The target is phosphoglycerate mutase from Candidatus Woesebacteria.

Target sequence: MIFYLFRHGDTYCSKYGYPYGKQIESAEIIHDGVSQAKEIAAKLDKEEVGVIYSSPIKRCVQTVEIIKKEVPAIEVVFSQRLEEEKVSRGLENLKDLTQRIKAFLDEIKTVESEKVGVCSHGWPLAVIIAILKKRNILKFDLSNYPKCGELVLIDTE

Starting minibinder sequence: DIIEQFKKMDFDDLSKLLYFLINAAEETKDKKELEKILKFIIKTYKYIRKNYNSSYHDFVDKMVAYVFKKVKSKYSDIVIEFLNQ

Computed backbone of the complex, before any changes:
């Protein structure tokens, strides 16, 4: 299976380095984020990616909706397991995040698609990348932290 | 290199790294593992203070002070090393 991993398009906060605060669920992508989503759509279309699994958080929804508009044939499937990390709310540590990401990856291993897109947030994607590269995220072995607008390709064969 | 990874992170990503490291420091019983985690906390903290303005410093100062206060009696040599920088 080949993974096409990307964050949502830039928001004001991600571009300028500000915390989301109370807008963590409502923050919207900005003009640069729209351009990033269109560039990702073109790459996914060229690679013939047929499905995107996405976080249901607004900035991810906006990103994959732009992609769907550019490439109508792509199916979008939302997964709560791809939501942002909840550590600042005291609800989730790195072990908990890793567990729900492993559950997500185990679920999609049963899908017949050989190419899958994944739209999520910085830490969920960093955990996915670590698992797929056989790195131990619980030892903080960071390999490739995804930036907004980046498409990270991992072939697991 | 860890600095290359920090450059890809916004403040929210870096503050969550600190949350994860602090949680790991509180849970570990292995002194050598804790020393590694505390050094990583210091490195992350120094990067934030260098690269973000003073309006962000109060938040991260409080996070770091919390963890070093919690582990002070176990690992005073790491705390002393940090204070000497």
């Amino acid at each position: 299976m080949i993974f096409y991993l990307f964050r949502h398009g830039d928001t004001y906060c991600s571009k300028y380095g500000y915390p989301y605060g109370k807008q963590i669920e409502s923050a919207e992508i900005i003009h640069d984020g729209v351009s990033q989503a269109k560039e990702i759509a073109a790459k996914l279309d060229k690679e013939e990616v047929g499905v995107i699994y996405s976080s249901p958080i607004k900035r991810c929804v906006q990103t994959v909706e732009i992609i769907k508009k550019e490439v109508p044939a792509i199916e979008v499937v939302f997964s709560q397991r791809l939501e942002e990390e909840k550590v600042s709310r005291g609800l989730e540590n790195l072990k908990d995040l890793t567990q729900r990401i492993k559950a997500f990856l185990d679920e999609i291993k049963t899908v017949e698609s050989e190419k899958v897109g994944v739209c999520s947030h910085g830490w969920p994607l960093a955990v996915i990348i670590a698992i797929l590269k056989k790195r131990n995220i619980l030892k903080f072995d960071l390999s490739n932290y995804p930036k907004c607008g980046e498409l990270v390709l991992i072939d697991t064969e | 290199d860890i600095i290359e990874q920090f450059k890809k992170m916004d403040f929210d990503d870096l503050s969550k790294l600190l949350y994860f490291l602090i949680n790991a420091a509180e849970e570990t019983k292995d002194k050598k593992e804790l020393e590694k985690i505390l050094k990583f906390i210091i490195k992350t903290y120094k990067y934030i203070r260098k690269n973000y303005n003073s309006s962000y410093h109060d938040f991260v100062d409080k996070m770091v002070a919390y963890v070093f206060k919690k582990v002070k009696s176990k690992y005073s040599d790491i705390v002393i090393e940090f204070l000497n920088q």

All structures and binding outcomes described here are computational predictions, and none has been measured in an experiment.

## Trial 1: position 8

The first replacement in the binder is K to R at position 8, where lysine hydrogen bonds to target N144 and rests against Y145. Predicted binding is improved over the starting design, and this variant becomes the reference, the best design so far. Arginine hydrogen bonds to the backbone of target Y145, lies along K147 and forms a salt bridge with E150. Its longer reach and branched polar tip probably anchor it better to this loop.

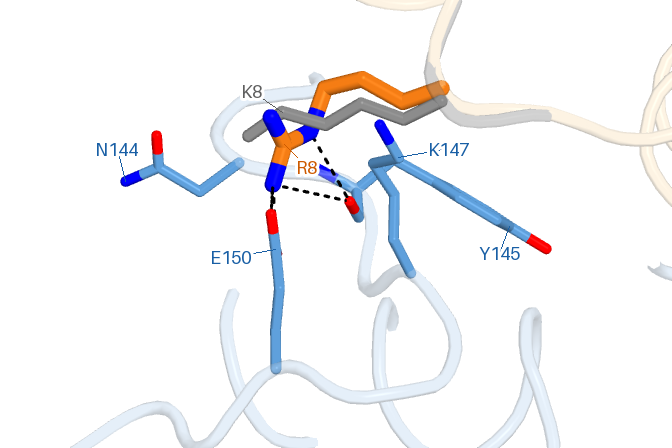
K to R at position 8 near target N144, Y145, K147 and E150, with the old side chain gray, the new one orange and target residues blue. Each close-up shows one of several predicted models, with close polar atoms joined by dashes; some don't hold up in repeat predictions, and the text doesn't count them.

## Trial 2: position 16

This trial tests K to R at position 16. The lysine pairs with target E85 and touches W123. Predicted binding is unchanged, so the reference stands. Arginine forms salt bridges with both target E84 and E85, but lysine may already supply most of the benefit of a positive charge here.

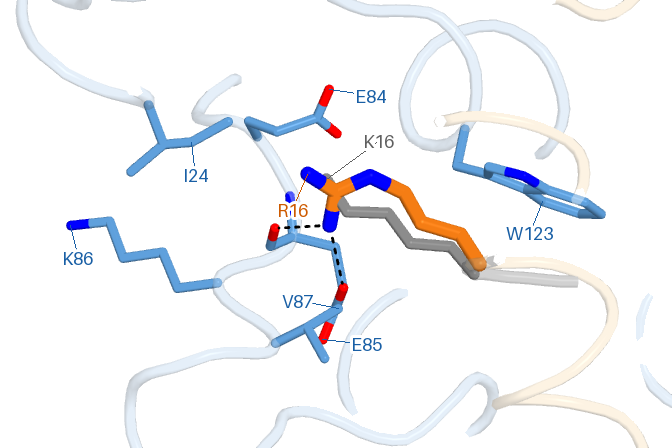
K to R at position 16, with target E84, E85, V87 and W123.

## Trial 3: positions 20, 33 and 52

The replacements are F to W at position 20, E to R at position 33 and Y to M at position 52. Binder F20 sits among target E85, V87, N93, L94, W123 and F140, while E33 pairs with target K139 and Y52 touches target G17. The variant comes out behind in the prediction and is dropped.

Tryptophan reaches target L97 but leaves N93, arginine only grazes target L138 and K139, and methionine finds no lasting partner. Reversing a charge beside a lysine is a plausible cost, although it cannot be separated from the other replacements.

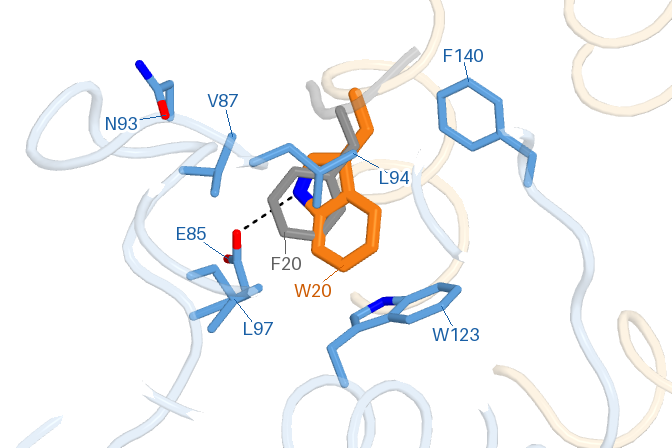
F to W at position 20, among target N93, L94, L97, W123 and F140.

## Trial 4: positions 16, 19 and 20

The binder's second helix receives K to R at position 16, Y to R at position 19 and F to Y at position 20. Beforehand, K16 contacts target E85 and W123, Y19 touches target V87, and F20 occupies the patch around target L94 and W123. Computed binding goes up, and all three replacements enter the reference.

Binder R16 pairs with target E84 and E85. R19 also pairs with target E85, touches L91 and hydrogen bonds to the E92 backbone, while binder Y20 stays against target N93, L94 and W123. Better charge complementarity with the glutamates is a likely explanation. Since R16 alone made no difference, the gain presumably involves position 19, position 20 or the combination.

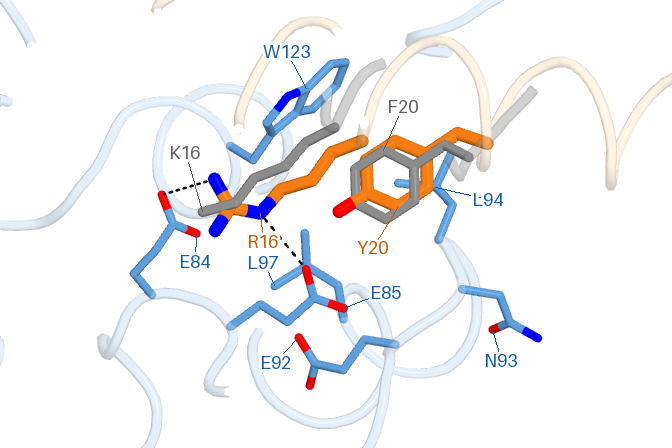
F to Y at position 20 and K to R at position 16, with target E84, E85, N93, L94 and W123.

## Trial 5: positions 19, 23 and 52

Here R to Y at position 19 accompanies N to Y at position 23 and Y to F at position 52. Binder R19 engages target E85, L91 and E92, N23 brushes target N93, and Y52 hydrogen bonds to the backbone of target G17. The set is expected to reduce affinity and is not kept.

The binder shifts, leaving Y19 against target S88, Y23 against target V87 and F52 without a steady contact. Losing the arginine's charge and the hydroxyl at position 52 probably removes polar links that the new ring contacts cannot replace.

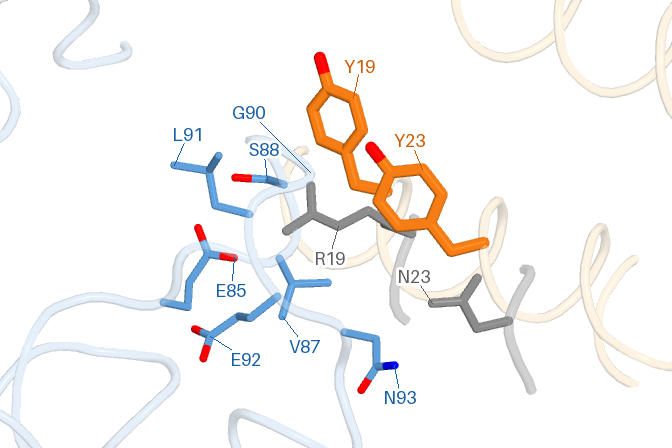
R to Y at position 19 and N to Y at position 23, with target E85, V87, S88, L91 and E92.

## Trial 6: positions 8, 21 and 40

This variant carries R to L at position 8, L to V at position 21 and F to Y at position 40. The R8 side chain holds target Y145, K147 and E150, L21 skims target L138, and F40 meets target L142. Computed binding goes down, leaving the reference in place.

Binder V21 and Y40 both reach target F140, the tyrosine with a hydrogen bond to its backbone. Leucine still touches target Y145 and K147, but loses the Y145 hydrogen bond and the E150 salt bridge. These polar losses may outweigh the added contact.

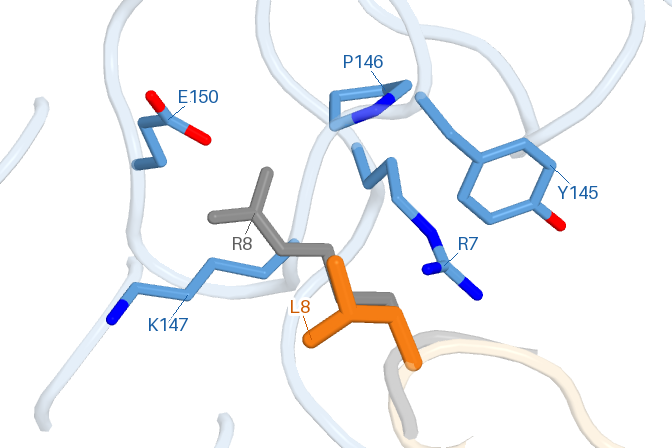
R to L at position 8, with target R7, Y145, K147 and E150.

## Trial 7: positions 16, 40 and 56

The next trial combines R to V at position 16, F to I at position 40 and Y to M at position 56. Binder R16 contacts target E84, E85 and W123, while F40 and Y56 rest on target L142 and P19, respectively. The combination is predicted to be harmless, but is not carried forward.

In a shifted pose, valine lies against target E85 and W123, and the other new side chains make little or no contact. The salt bridges at position 16 thus seem dispensable, at least in this setting.

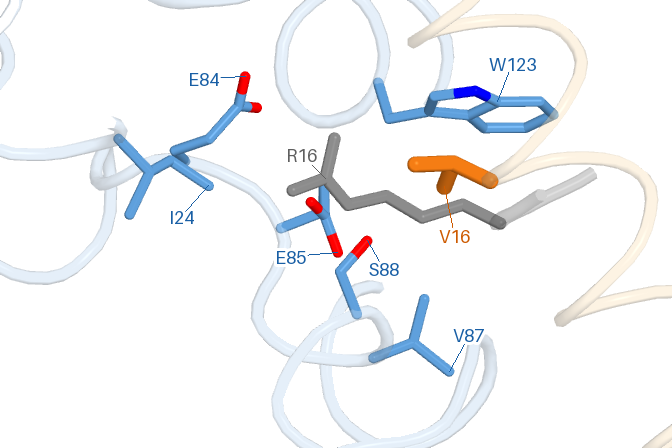
R to V at position 16, beside target E84, E85 and W123.

## Trial 8: positions 5, 20 and 56

The replacements are Q to N at position 5, Y to F at position 20 and Y to T at position 56. Binder Q5 touches target L142 and S143, binder Y20 meets target N93, L94 and W123, and Y56 leans on target P19. The variant comes out level in the prediction, and the reference is retained.

Asparagine hydrogen bonds to the target backbone at S143 and Y145. Phenylalanine keeps the tyrosine's partners and adds target E85 and F140, whereas threonine loses contact. The ring at position 20 probably matters more than its hydroxyl, though gains and losses could be cancelling.

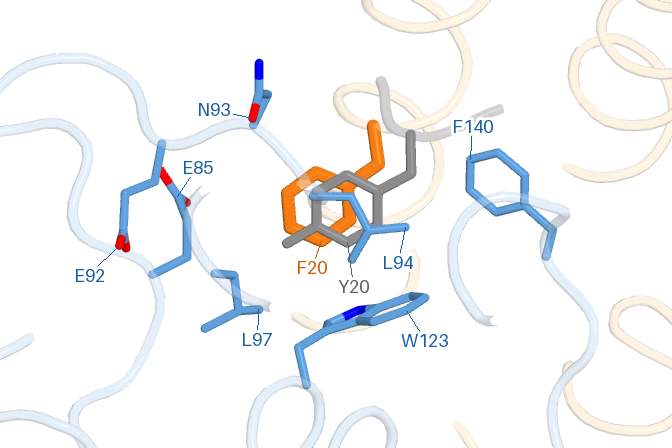
Y to F at position 20, among target E85, N93, L94, W123 and F140.

## Trial 9: positions 8, 13 and 17

R to L at position 8 now joins D to N at position 13 and L to F at position 17. Binder R8 engages target R7, Y145, K147 and E150. D13 hydrogen bonds to target W123 and Y145 near the like-charged E84, and L17 touches target W123. Predicted binding is sharply reduced, and the variant is discarded.

Asparagine preserves the hydrogen bonds and phenylalanine adds target F140, but leucine retains only target K147. The binder also moves, losing contacts with target L142 and G17. A weaker anchor at position 8 and extra bulk at 17 may both contribute, and any relief of charge repulsion at 13 fails to compensate.

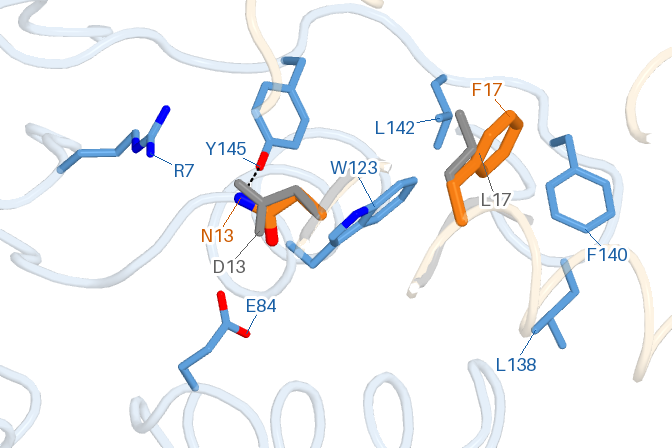
D to N at position 13 and L to F at position 17, with target E84, W123, F140 and Y145.

## Trial 10: position 65

The sole replacement is A to G at position 65, in the binder's fourth helix, where alanine has no persistent target contact. Computed binding holds steady, and the reference keeps alanine. Glycine makes no lasting contact either, which probably explains the indifference, despite its tendency to weaken helices.

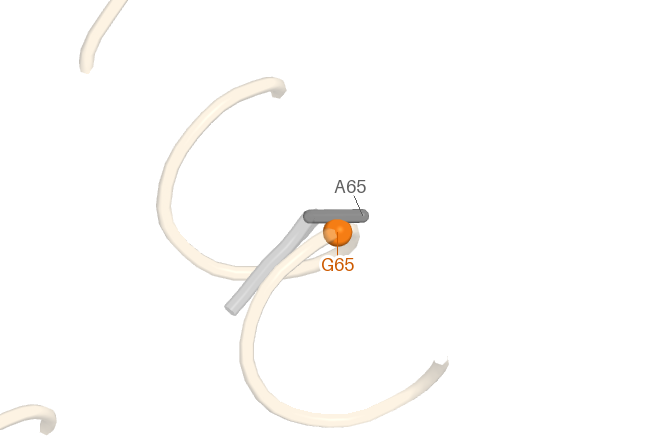
A to G at position 65, with no target residue near enough to be drawn.

## Trial 11: positions 2, 5 and 8

The binder's first helix receives I to L at position 2, Q to A at position 5 and R to K at position 8. I2 and Q5 touch target L142, Q5 also meets target S143, and the R8 side chain spans target Y145, K147 and E150. No change in affinity is expected, so the reference stays.

Leucine and alanine both maintain contact with target L142. Lysine gives up the E150 salt bridge but, unlike in the starting design, hydrogen bonds to the backbone of target Y145. That bond, which leucine at position 8 lacks, may matter more than the salt bridge.

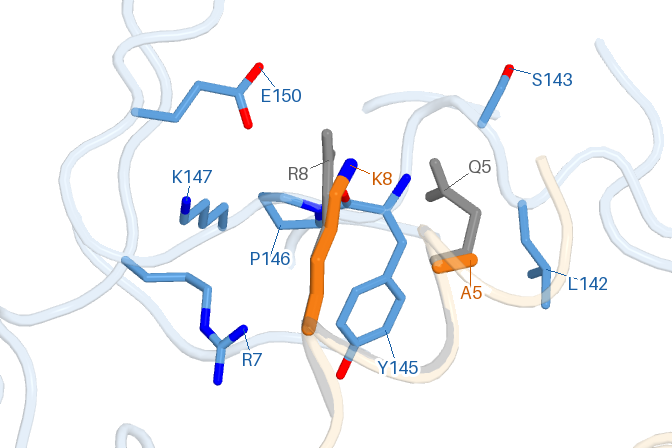
R to K at position 8 and Q to A at position 5, with target L142, S143, Y145, K147 and E150.

## Trial 12: position 16

This trial makes only R to A at position 16, where arginine pairs with target E84 and E85 and lies against W123. The replacement is predicted to be strongly harmful and is rejected.

Alanine touches target E85, V87, S88 and W123. Binder R19 abandons target E85, L91 and E92 for V87, and binder D13 now lies near the like-charged target E85. Since valine is tolerated in trial 7, albeit with other replacements, lost charge alone is an unlikely explanation. Alanine may be too small to maintain the surrounding arrangement.

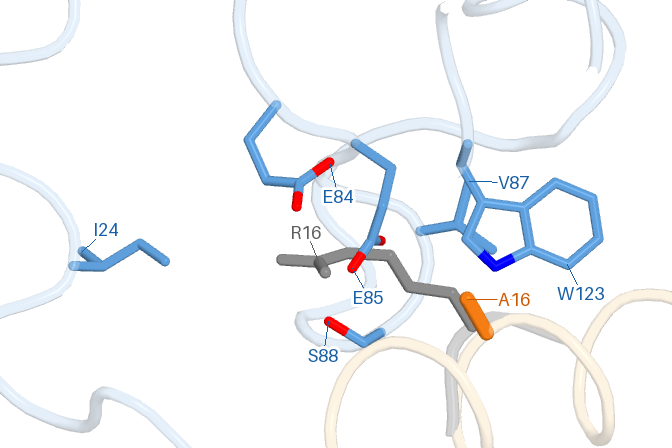
R to A at position 16, with target E84, E85, V87, S88 and W123.

## Trial 13: positions 13, 17 and 40

The variant combines D to N at position 13, L to N at position 17 and F to Y at position 40. Binder D13 hydrogen bonds to target W123 and Y145, L17 rests on target W123, and F40 meets target L142. It comes out far behind in the prediction and is set aside.

The binder cannot be placed reliably, so no new contacts explain the result. A polar asparagine is plausibly a poor substitute for leucine against tryptophan, but its effect is not isolated.

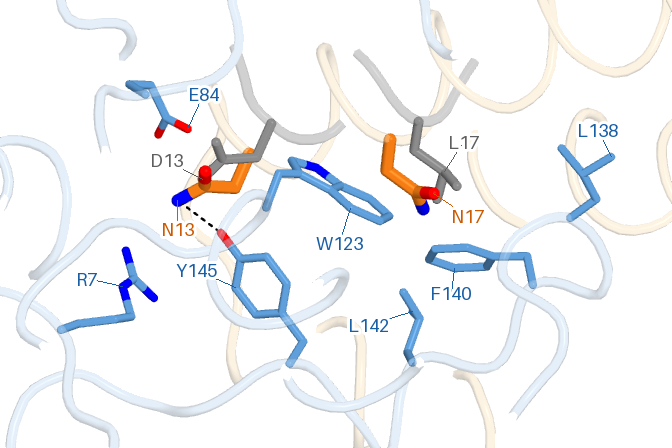
D to N at position 13 and L to N at position 17, with target W123, L142 and Y145.

## Trial 14: position 2

I to L at position 2 is tested alone, at a site where isoleucine touches target L142. Predicted binding is unchanged, and so is the reference. Leucine makes the same contact, suggesting that either aliphatic shape serves.

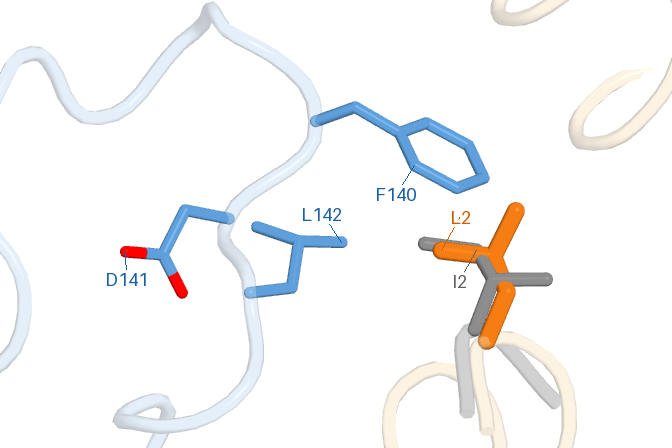
I to L at position 2, beside target F140, D141 and L142.

## Trial 15: positions 2, 8 and 9

The replacements are I to Q at position 2, R to K at position 8 and M to Y at position 9. Binder I2 touches target L142, R8 holds the loop around target Y145, and M9, in a binder loop, nestles among target W123, L142 and Y145. Computed binding goes down steeply, and none is adopted.

The modelled pose is too uncertain to yield contacts. Because lysine is tolerated in trial 11, suspicion falls on a rigid ring replacing flexible methionine, on added polarity at position 2, or on both.

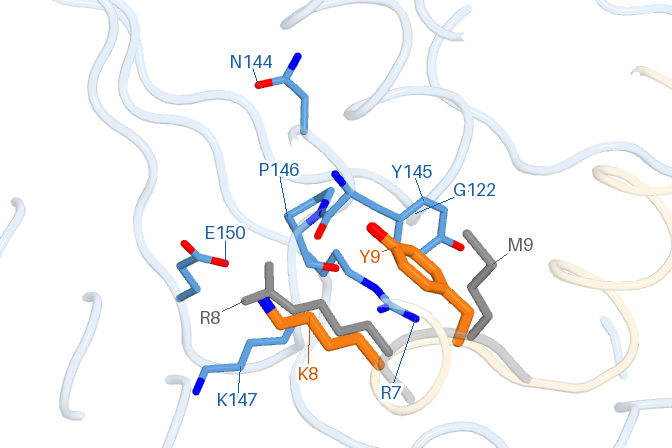
R to K at position 8 and M to Y at position 9, laid onto the reference pose, with target R7, G122, N144, Y145 and E150.

## The final design and what the target favors

The best design is that of trial 4, which comes out far ahead of the start in the prediction. It carries K to R at position 8, K to R at position 16, Y to R at position 19 and F to Y at position 20, and its interface is modelled with confidence.

Final sequence: DIIEQFKRMDFDDLSRLLRYLINAAEETKDKKELEKILKFIIKTYKYIRKNYNSSYHDFVDKMVAYVFKKVKSKYSDIVIEFLNQ

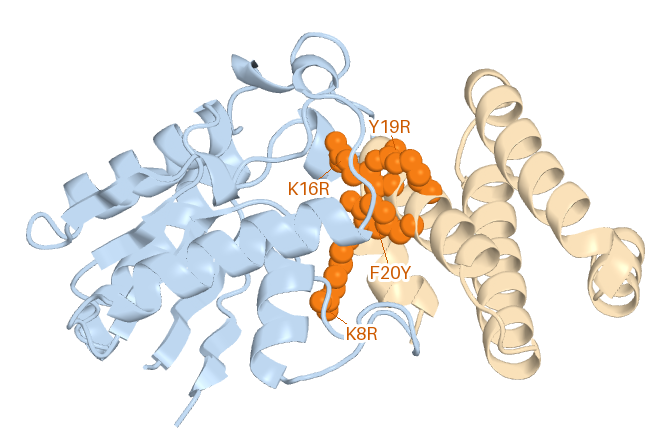
The whole final complex, with the target pale blue, the binder pale orange and side chains that differ from the start as orange spheres.

The predictions favor a largely hydrophobic center on target W123, built from binder M9, L17 and a tyrosine or phenylalanine at position 20, with D13 hydrogen bonding to target W123 and Y145. Basic side chains flank this center. Position 8 suits arginine, or a lysine that reaches the backbone of target Y145, while arginines at 16 and 19 complement target E84 and E85. At the rim, isoleucine or leucine at position 2 meets target L142, and Y52 offers a hydrogen bond to target G17. Positions 5, 56 and 65 appear more permissive.

The clearest predicted liability is alanine at position 16. On the weaker evidence of combined replacements, the predictions also disfavor leucine at 8, tyrosine at 9, a bulkier or polar residue at 17, and giving up the polar contacts at 19 and 52.